Designing a nanobody against ribosomal protein L29

The nanobody covered a largely helical surface of its target, the 50S ribosomal protein L29 from Chromatiaceae. Aromatic and aliphatic side chains formed a hydrophobic patch there, accompanied by an aspartate and several arginines and lysines.

Target sequence: MDKNDSTAEFDERKRQRIRLARLEADMAYFQARIELIGEANTNNRVAQRKAFNFLHKTVASKILKLKRRYSDLG

Starting nanobody: EVQLVESGGGQVETGGSLRLSCQASGSISSLYLMAWFRQRPGKEREFVATILRVSGTLTYGSSVKGRFTISRDNAKSTVYLQMNSLKPEDTAVYYCYAFKDDSDSWGQGTQVTVSS

Predicted structure:
């Protein structure tokens, strides 16, 4: 009976796809905000822009790692 | 518009710990990006920590990763920064930050001083 193994594998892939979708939403949010900020004309905007660039890069790295693991499992 | 009030700053010896709190005047929903920044003497304001809006992933600046922990208590509309293993380089004014849509809010800041 391989039904439980197949169901567990399906559920795990579903959880990872949901996690990926949430990370992609976070990444898209930062990308959009970076484009809207434009030139950084104040110290607060400089800090904001640097933070959003860092966060975008960090989320992109997490997405890449997840896609590599998902491909290896699937 | 949300108003932010930081507390918990002070003086502490190297290796010590402090817990910063940031209380918001209104309800903090998952739509707000809540973060901590700091400004060290002679430096520009820099990112410290945040909780990602959708995934909930905790994210830290490289200089504080492993030593600081951000958390949130939505019932109290409060965000915390637990700072452990403090170093003189952590001496700064720490700012709470909230961002929603195109509007941002900064707290007034709380001073943290880490002595040798």
């Amino acid at each position: 009976m391989d039904k439980n193994d197949s169901t567990a594998e399906f559920d795990e892939r579903k959880r990872q796809r949901i996690r990926l979708a949430r990370l992609e939403a976070d990444m898209a949010y930062f990308q959009a905000r970076i484009e809207l900020i434009g030139e950084a004309n104040t110290n607060n905007r400089v800090a904001q822009r640097k933070a959003f660039n860092f966060l975008h890069k960090t989320v992109a790295s997490k997405i890449l790692k997840l896609k590599r693991r998902y491909s290896d499992l699937g | 518009e949300v108003q932010l009030v930081e507390s918990g700053g002070g003086q502490v010896e190297t290796g010590g710990s402090l817990r910063l709190s940031c209380q918001a005047s209104g309800s903090i929903s998952s739509l707000y990006l809540m973060a901590w920044f700091r400004q060290r003497p002679g430096k520009e304001r820099e990112f410290v920590a945040t909780i990602l809006r959708v995934s909930g992933t905790l994210t830290y600046g490289s200089s504080v990763k492993g030593r600081f922990t951000i958390s949130r208590d939505n019932a109290k509309s409060t965000v915390y920064l637990q700072m452990n293993s403090l170093k003189p380089e952590d001496t700064a004014v720490y700012y709470c930050y909230a961002f929603k849509d195109d509007s941002d809010s900064w707290g007034q800041g709380t001073q943290v001083t880490v002595s040798s």

The structures and binding outcomes below were all computed, with no affinity measurements behind them. Residues are numbered sequentially along each chain, not by an antibody scheme.

At the start, the binder's CDR2 lay against target R22, D26 and F30, its framework covered target A47, A51, F54 and L55, and its CDR3 reached target R33. Each mutant was compared with the parent sequence, meaning the best design up to that point, and only improvements were carried forward.

1. With Y32→N in place, predicted binding rose, and the edit was kept. Neither side chain at this CDR1 position touched the target steadily, so the benefit was probably indirect. Among other shifts, binder R53 gained a backbone hydrogen bond to target D26, and binder Y97 moved its hydrogen bond from target Q48 to R33.

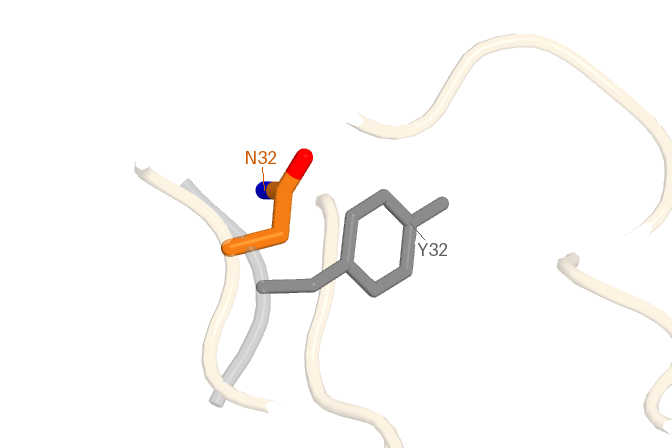
Y32→N is shown with the old side chain gray and the new one orange; target residues, blue in close-ups, are too distant to appear here. Each close-up shows one of several predicted models, with close polar atoms joined by dashes; the text counts only contacts that most of the models share.

2. The L52→M change seemed to hurt predicted binding badly. In CDR2, methionine kept leucine's contacts with target D26 and F30 and also reached L55 and V59. However, binder R53 lost its hold on target D26 and Y29, and binder Y97 lost its bond to target R33. In this parent sequence, those shifts may have outweighed the added packing.

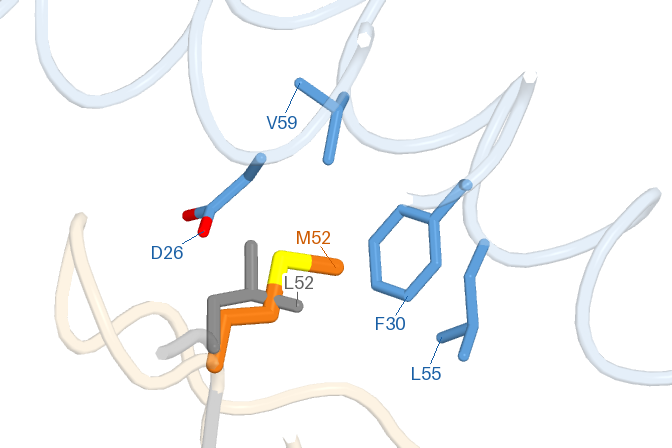
L52→M is shown with target D26, F30, L55 and V59.

3. Introduced into CDR2, V54→R was a setback for modelled binding. Valine had rested against target R22, A25 and D26, with a backbone hydrogen bond to D26. Arginine kept all but the R22 contact, perhaps because the two positive charges repelled each other, and neighbouring binder R53 also disengaged.

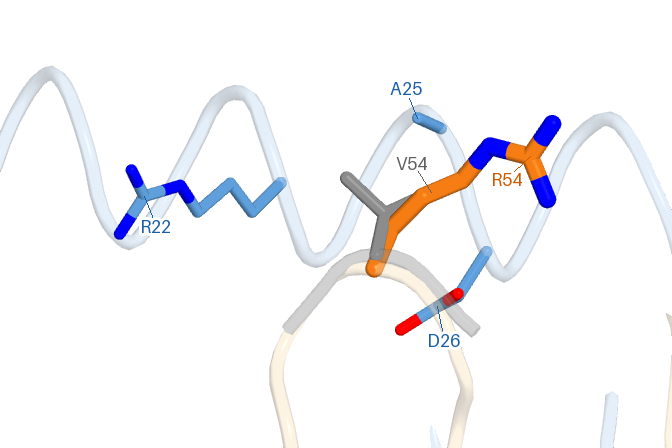
V54→R is shown with target R22, A25 and D26.

4. With R53→S in place, computed binding fell sharply. This CDR2 arginine had lain against target Y29 and made a backbone hydrogen bond to D26. The mutant could not be placed reliably on the target, so a role for arginine in positioning the loop was only an inference.

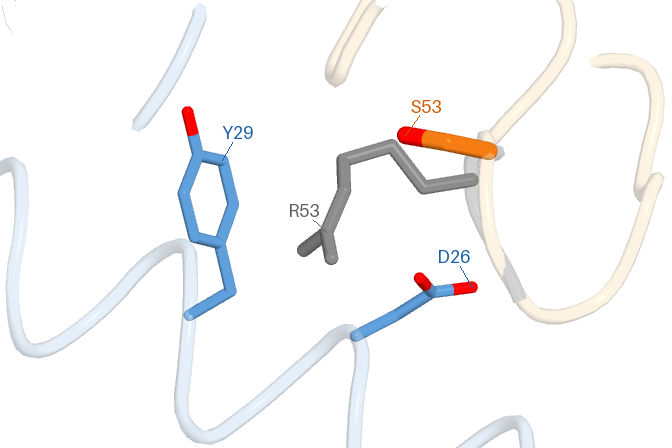
R53→S is shown with target D26 and Y29.

5. The V54→G change appeared to do severe harm in the prediction, and no dependable binding arrangement emerged. Glycine removed the side chain that had fitted against target R22, A25 and D26, and it probably loosened the CDR2 backbone as well.

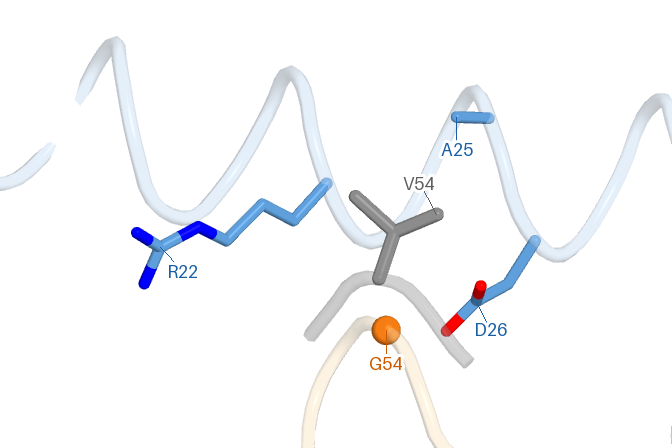
V54→G is shown with target R22, A25 and D26.

6. Introduced at the same position, V54→S was a large setback for predicted binding. Serine still touched target R22 and added a hydrogen bond to D26, but it gave up valine's packing against A25 and D26. The polar bond apparently could not replace that nonpolar fit.

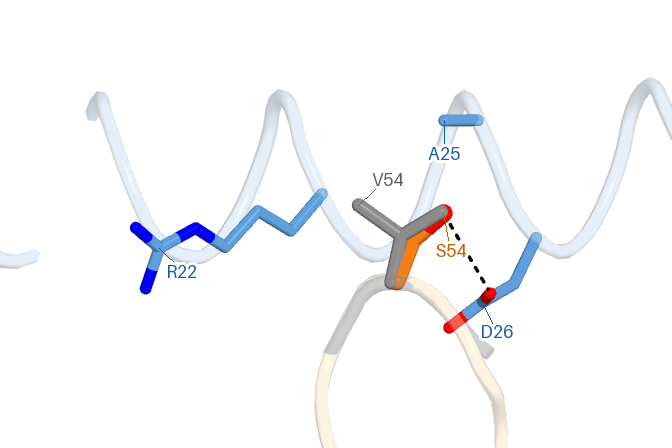
V54→S is shown with target R22, A25 and D26.

7. With R53→L in place, expected binding dropped steeply, and the binder's placement became uncertain. Leucine offered a hydrophobic side chain where arginine had met target Y29, yet it fared poorly, as serine had. Arginine's length or charge may therefore have mattered.

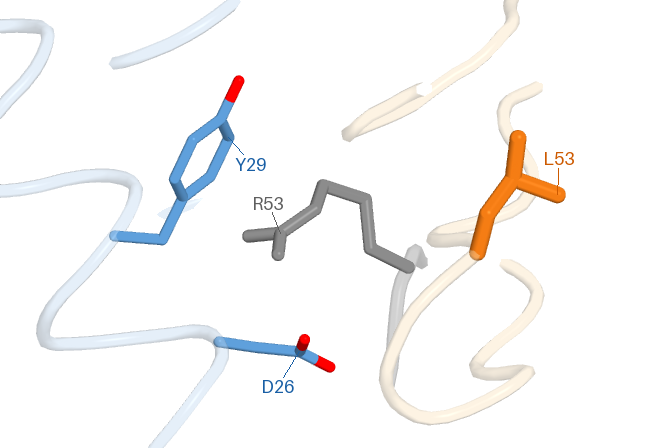
R53→L is shown with target D26 and Y29.

8. The T59→S change seemed to damage modelled binding greatly. This CDR2 threonine had leaned on target L55, whereas the mutant gave no trustworthy complex. Serine lacks only a methyl group, and the contacts did not explain so large an effect.

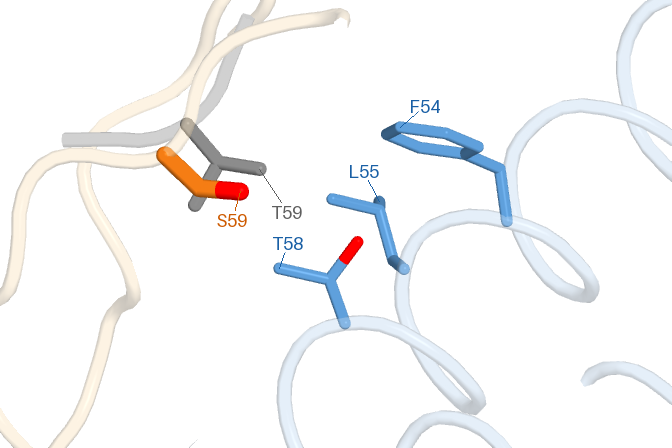
T59→S is shown with target F54, L55 and T58.

9. Placed in CDR2, S55→H was a major setback for computed binding. Serine had nestled against target R22 and L23 and hydrogen-bonded to D26 through both backbone and side chain. The mutant found no convincing fit, plausibly because a ring was too bulky for that space.

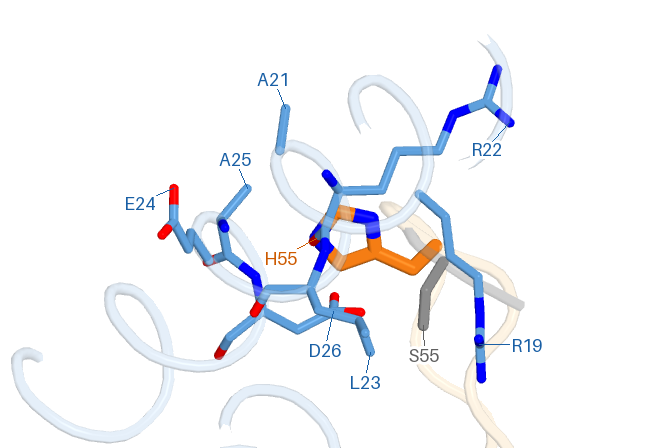
S55→H is laid onto the parent sequence's pose, beside target residues including R22, L23 and D26.

10. With L52→Q in place, predicted binding fell a long way, leaving no reliable model of the complex. Leucine had contacted target D26 and F30. A polar amide probably suited the surroundings of F30 poorly, since burying it costs hydrogen bonds to water.

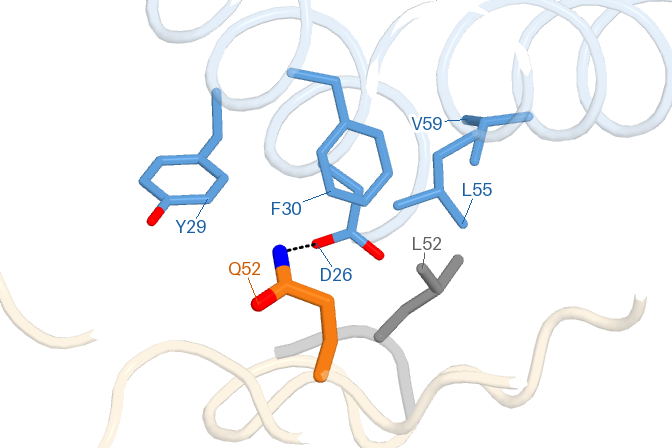
L52→Q is shown with target D26, Y29, F30, L55 and V59.

11. The S55→N change looked very harmful in the calculation, which could not settle on a bound position. Asparagine can form hydrogen bonds, but it is larger than serine. Together with the histidine result, this suggested that the site beside target R22, L23 and D26 favored a small hydroxyl side chain.

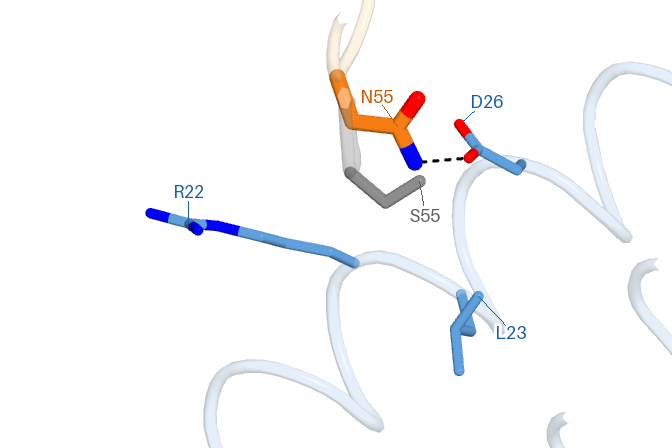
S55→N is shown with target R22, L23 and D26.

12. Introduced into CDR1, L33→F was an improvement for predicted binding, and it joined Y32→N in the parent sequence. Leucine had touched target Y29 and F52. Phenylalanine kept both and added F30 and L55, so its broad ring probably filled the hydrophobic patch more completely.

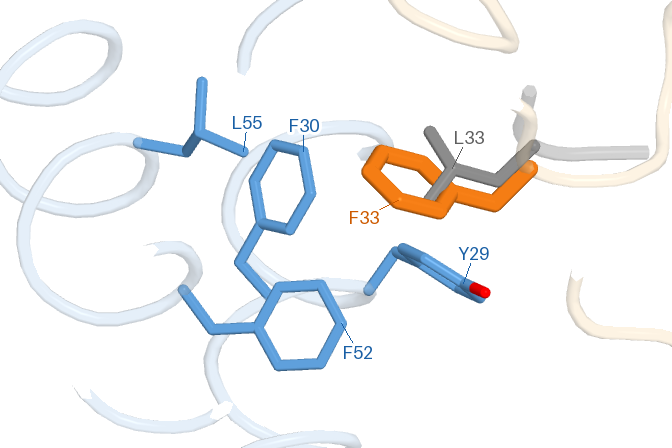
L33→F is shown with target Y29, F30, F52 and L55.

13. With Y97→R in place, modelled binding fell heavily. This CDR3 tyrosine had hydrogen-bonded to target R33 and rested on Q48. The mutant had no well-defined placement, possibly because the edit removed the ring and brought a positive charge near target R33.

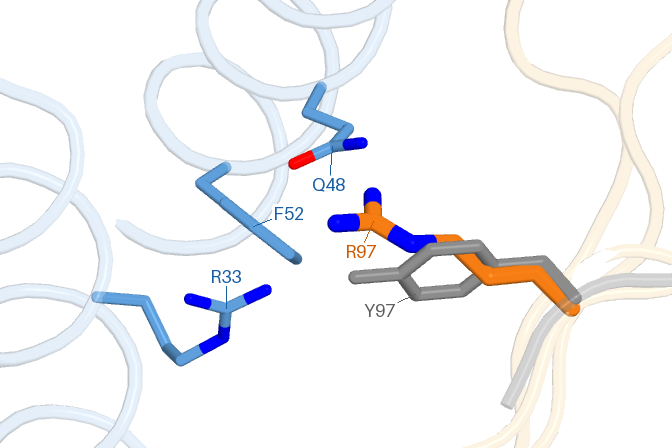
Y97→R is laid onto the parent sequence's pose, beside target R33, Q48 and F52.

14. The T59→A change seemed to do little to predicted binding, so threonine stayed. Alanine only grazed target L55, which suggested that threonine's fuller contact was dispensable here. Serine's poor showing might have reflected its own properties or the earlier parent sequence, but the contacts could not say which.

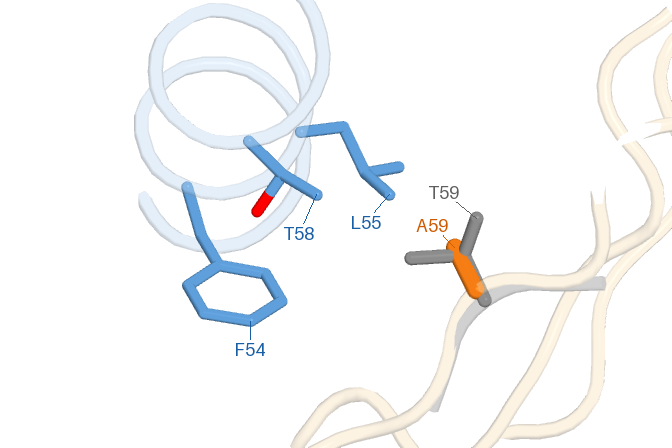
T59→A is shown with target F54, L55 and T58.

15. Introduced into this binder, V54→T was a setback for computed binding. Threonine, shaped much like valine, kept contact with target R22 and A25 but exchanged packing on D26 for an extra hydrogen bond. Binder R53 also lost its contacts. Again, a hydroxyl seemed a poor substitute for nonpolar surface.

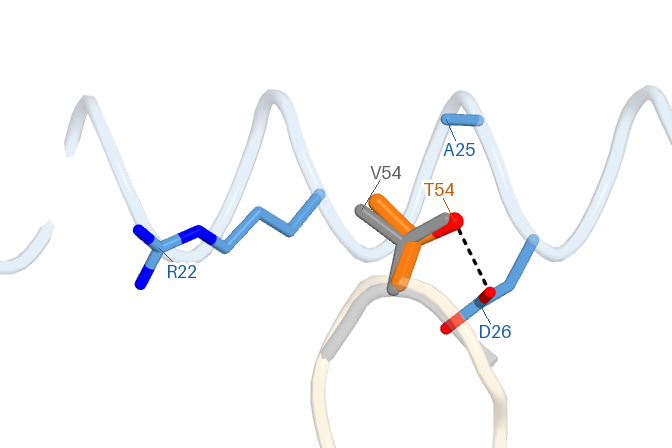
V54→T is shown with target R22, A25 and D26.

16. With F99→L in place, predicted binding rose, and the edit entered the parent sequence. In CDR3, phenylalanine had touched target R33 and L36, while leucine touched only R33. Binder D101 gained a backbone hydrogen bond to target R33, and binder N32 replaced F33 and R53 against target Y29. The smaller side chain may have let the loops settle better, even though binder R53 also lost its bond to target D26.

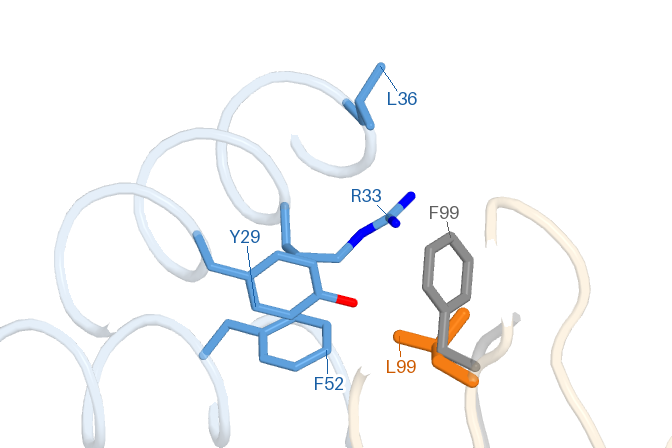
F99→L is shown with target Y29, R33, L36 and F52.

17. The L52→M change, now made alongside binder F33 and L99, seemed to leave modelled binding about level and was not kept. Methionine again added target L55 and V59 to leucine's contacts, but this time nothing was lost elsewhere. The contrast with mutant 2 suggested that an edit's cost depended on the surrounding sequence.

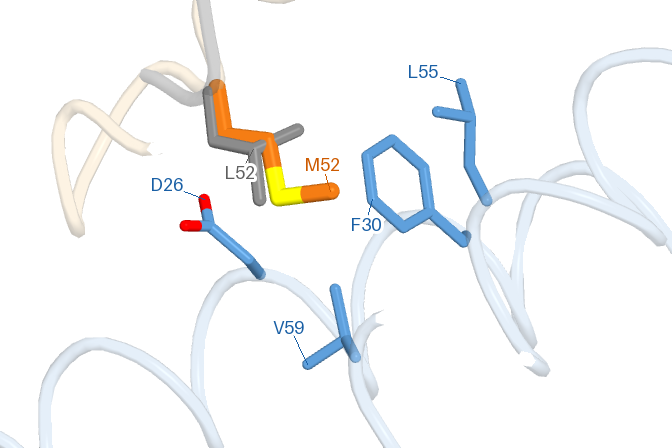
L52→M is shown with target D26, F30, L55 and V59.

18. Introduced at the same site, L52→F was a neutral change for predicted binding, so leucine remained. The ring kept target D26 and F30 and reached L55 and V59, while binder D101 lost its bond to target R33. Gains and losses may have cancelled.

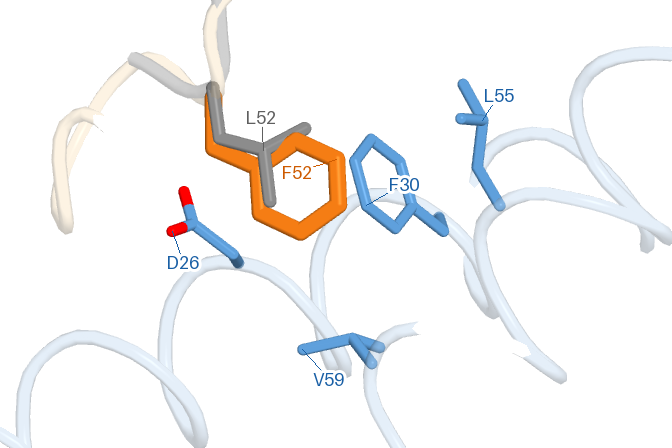
L52→F is shown with target D26, F30, L55 and V59.

The best design was mutant 16, which carried Y32→N, L33→F and F99→L and was predicted to bind far better than the starting nanobody.

Final sequence: EVQLVESGGGQVETGGSLRLSCQASGSISSLNFMAWFRQRPGKEREFVATILRVSGTLTYGSSVKGRFTISRDNAKSTVYLQMNSLKPEDTAVYYCYALKDDSDSWGQGTQVTVSS

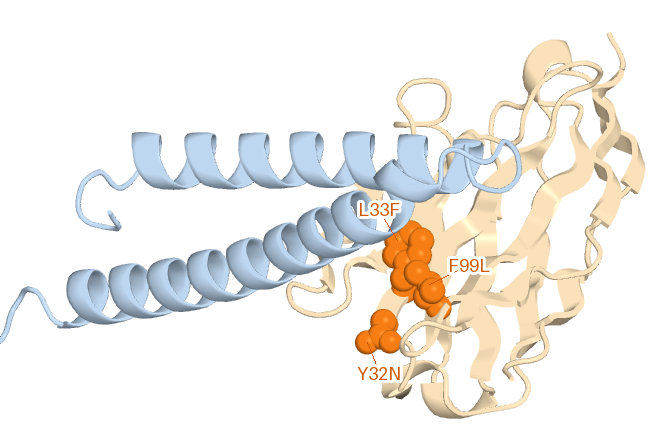
The final complex is shown with the target pale blue, the binder pale orange and the side chains from Y32→N, L33→F and F99→L as orange spheres.

Overall, the predictions favored hydrophobic cover for target F30, F52 and L55, supplied by an aromatic ring at binder position 33 and leucine at 52. Other nonpolar residues at 52 brought no gain, and glutamine was strongly disfavored. Around target D26, the preferred CDR2 had a compact nonpolar V54 and a small, hydrogen-bonding S55. Arginine was also preferred at binder position 53, although it made no steady contact in the final model.

Near target R33, the predictions favored binder L99, with D101 providing a backbone hydrogen bond and D102 a salt bridge. They also favored binder N32 beside target Y29 and binder Y97 against target Q48. Binder F37 and F47 added framework packing, and binder E44 paired with target K50, though these positions were never varied. The models argued against new positive charges near target R22 or R33, glycine or polar residues at binder position 54, extra bulk at 55 and, in the one setting tried, serine at 59.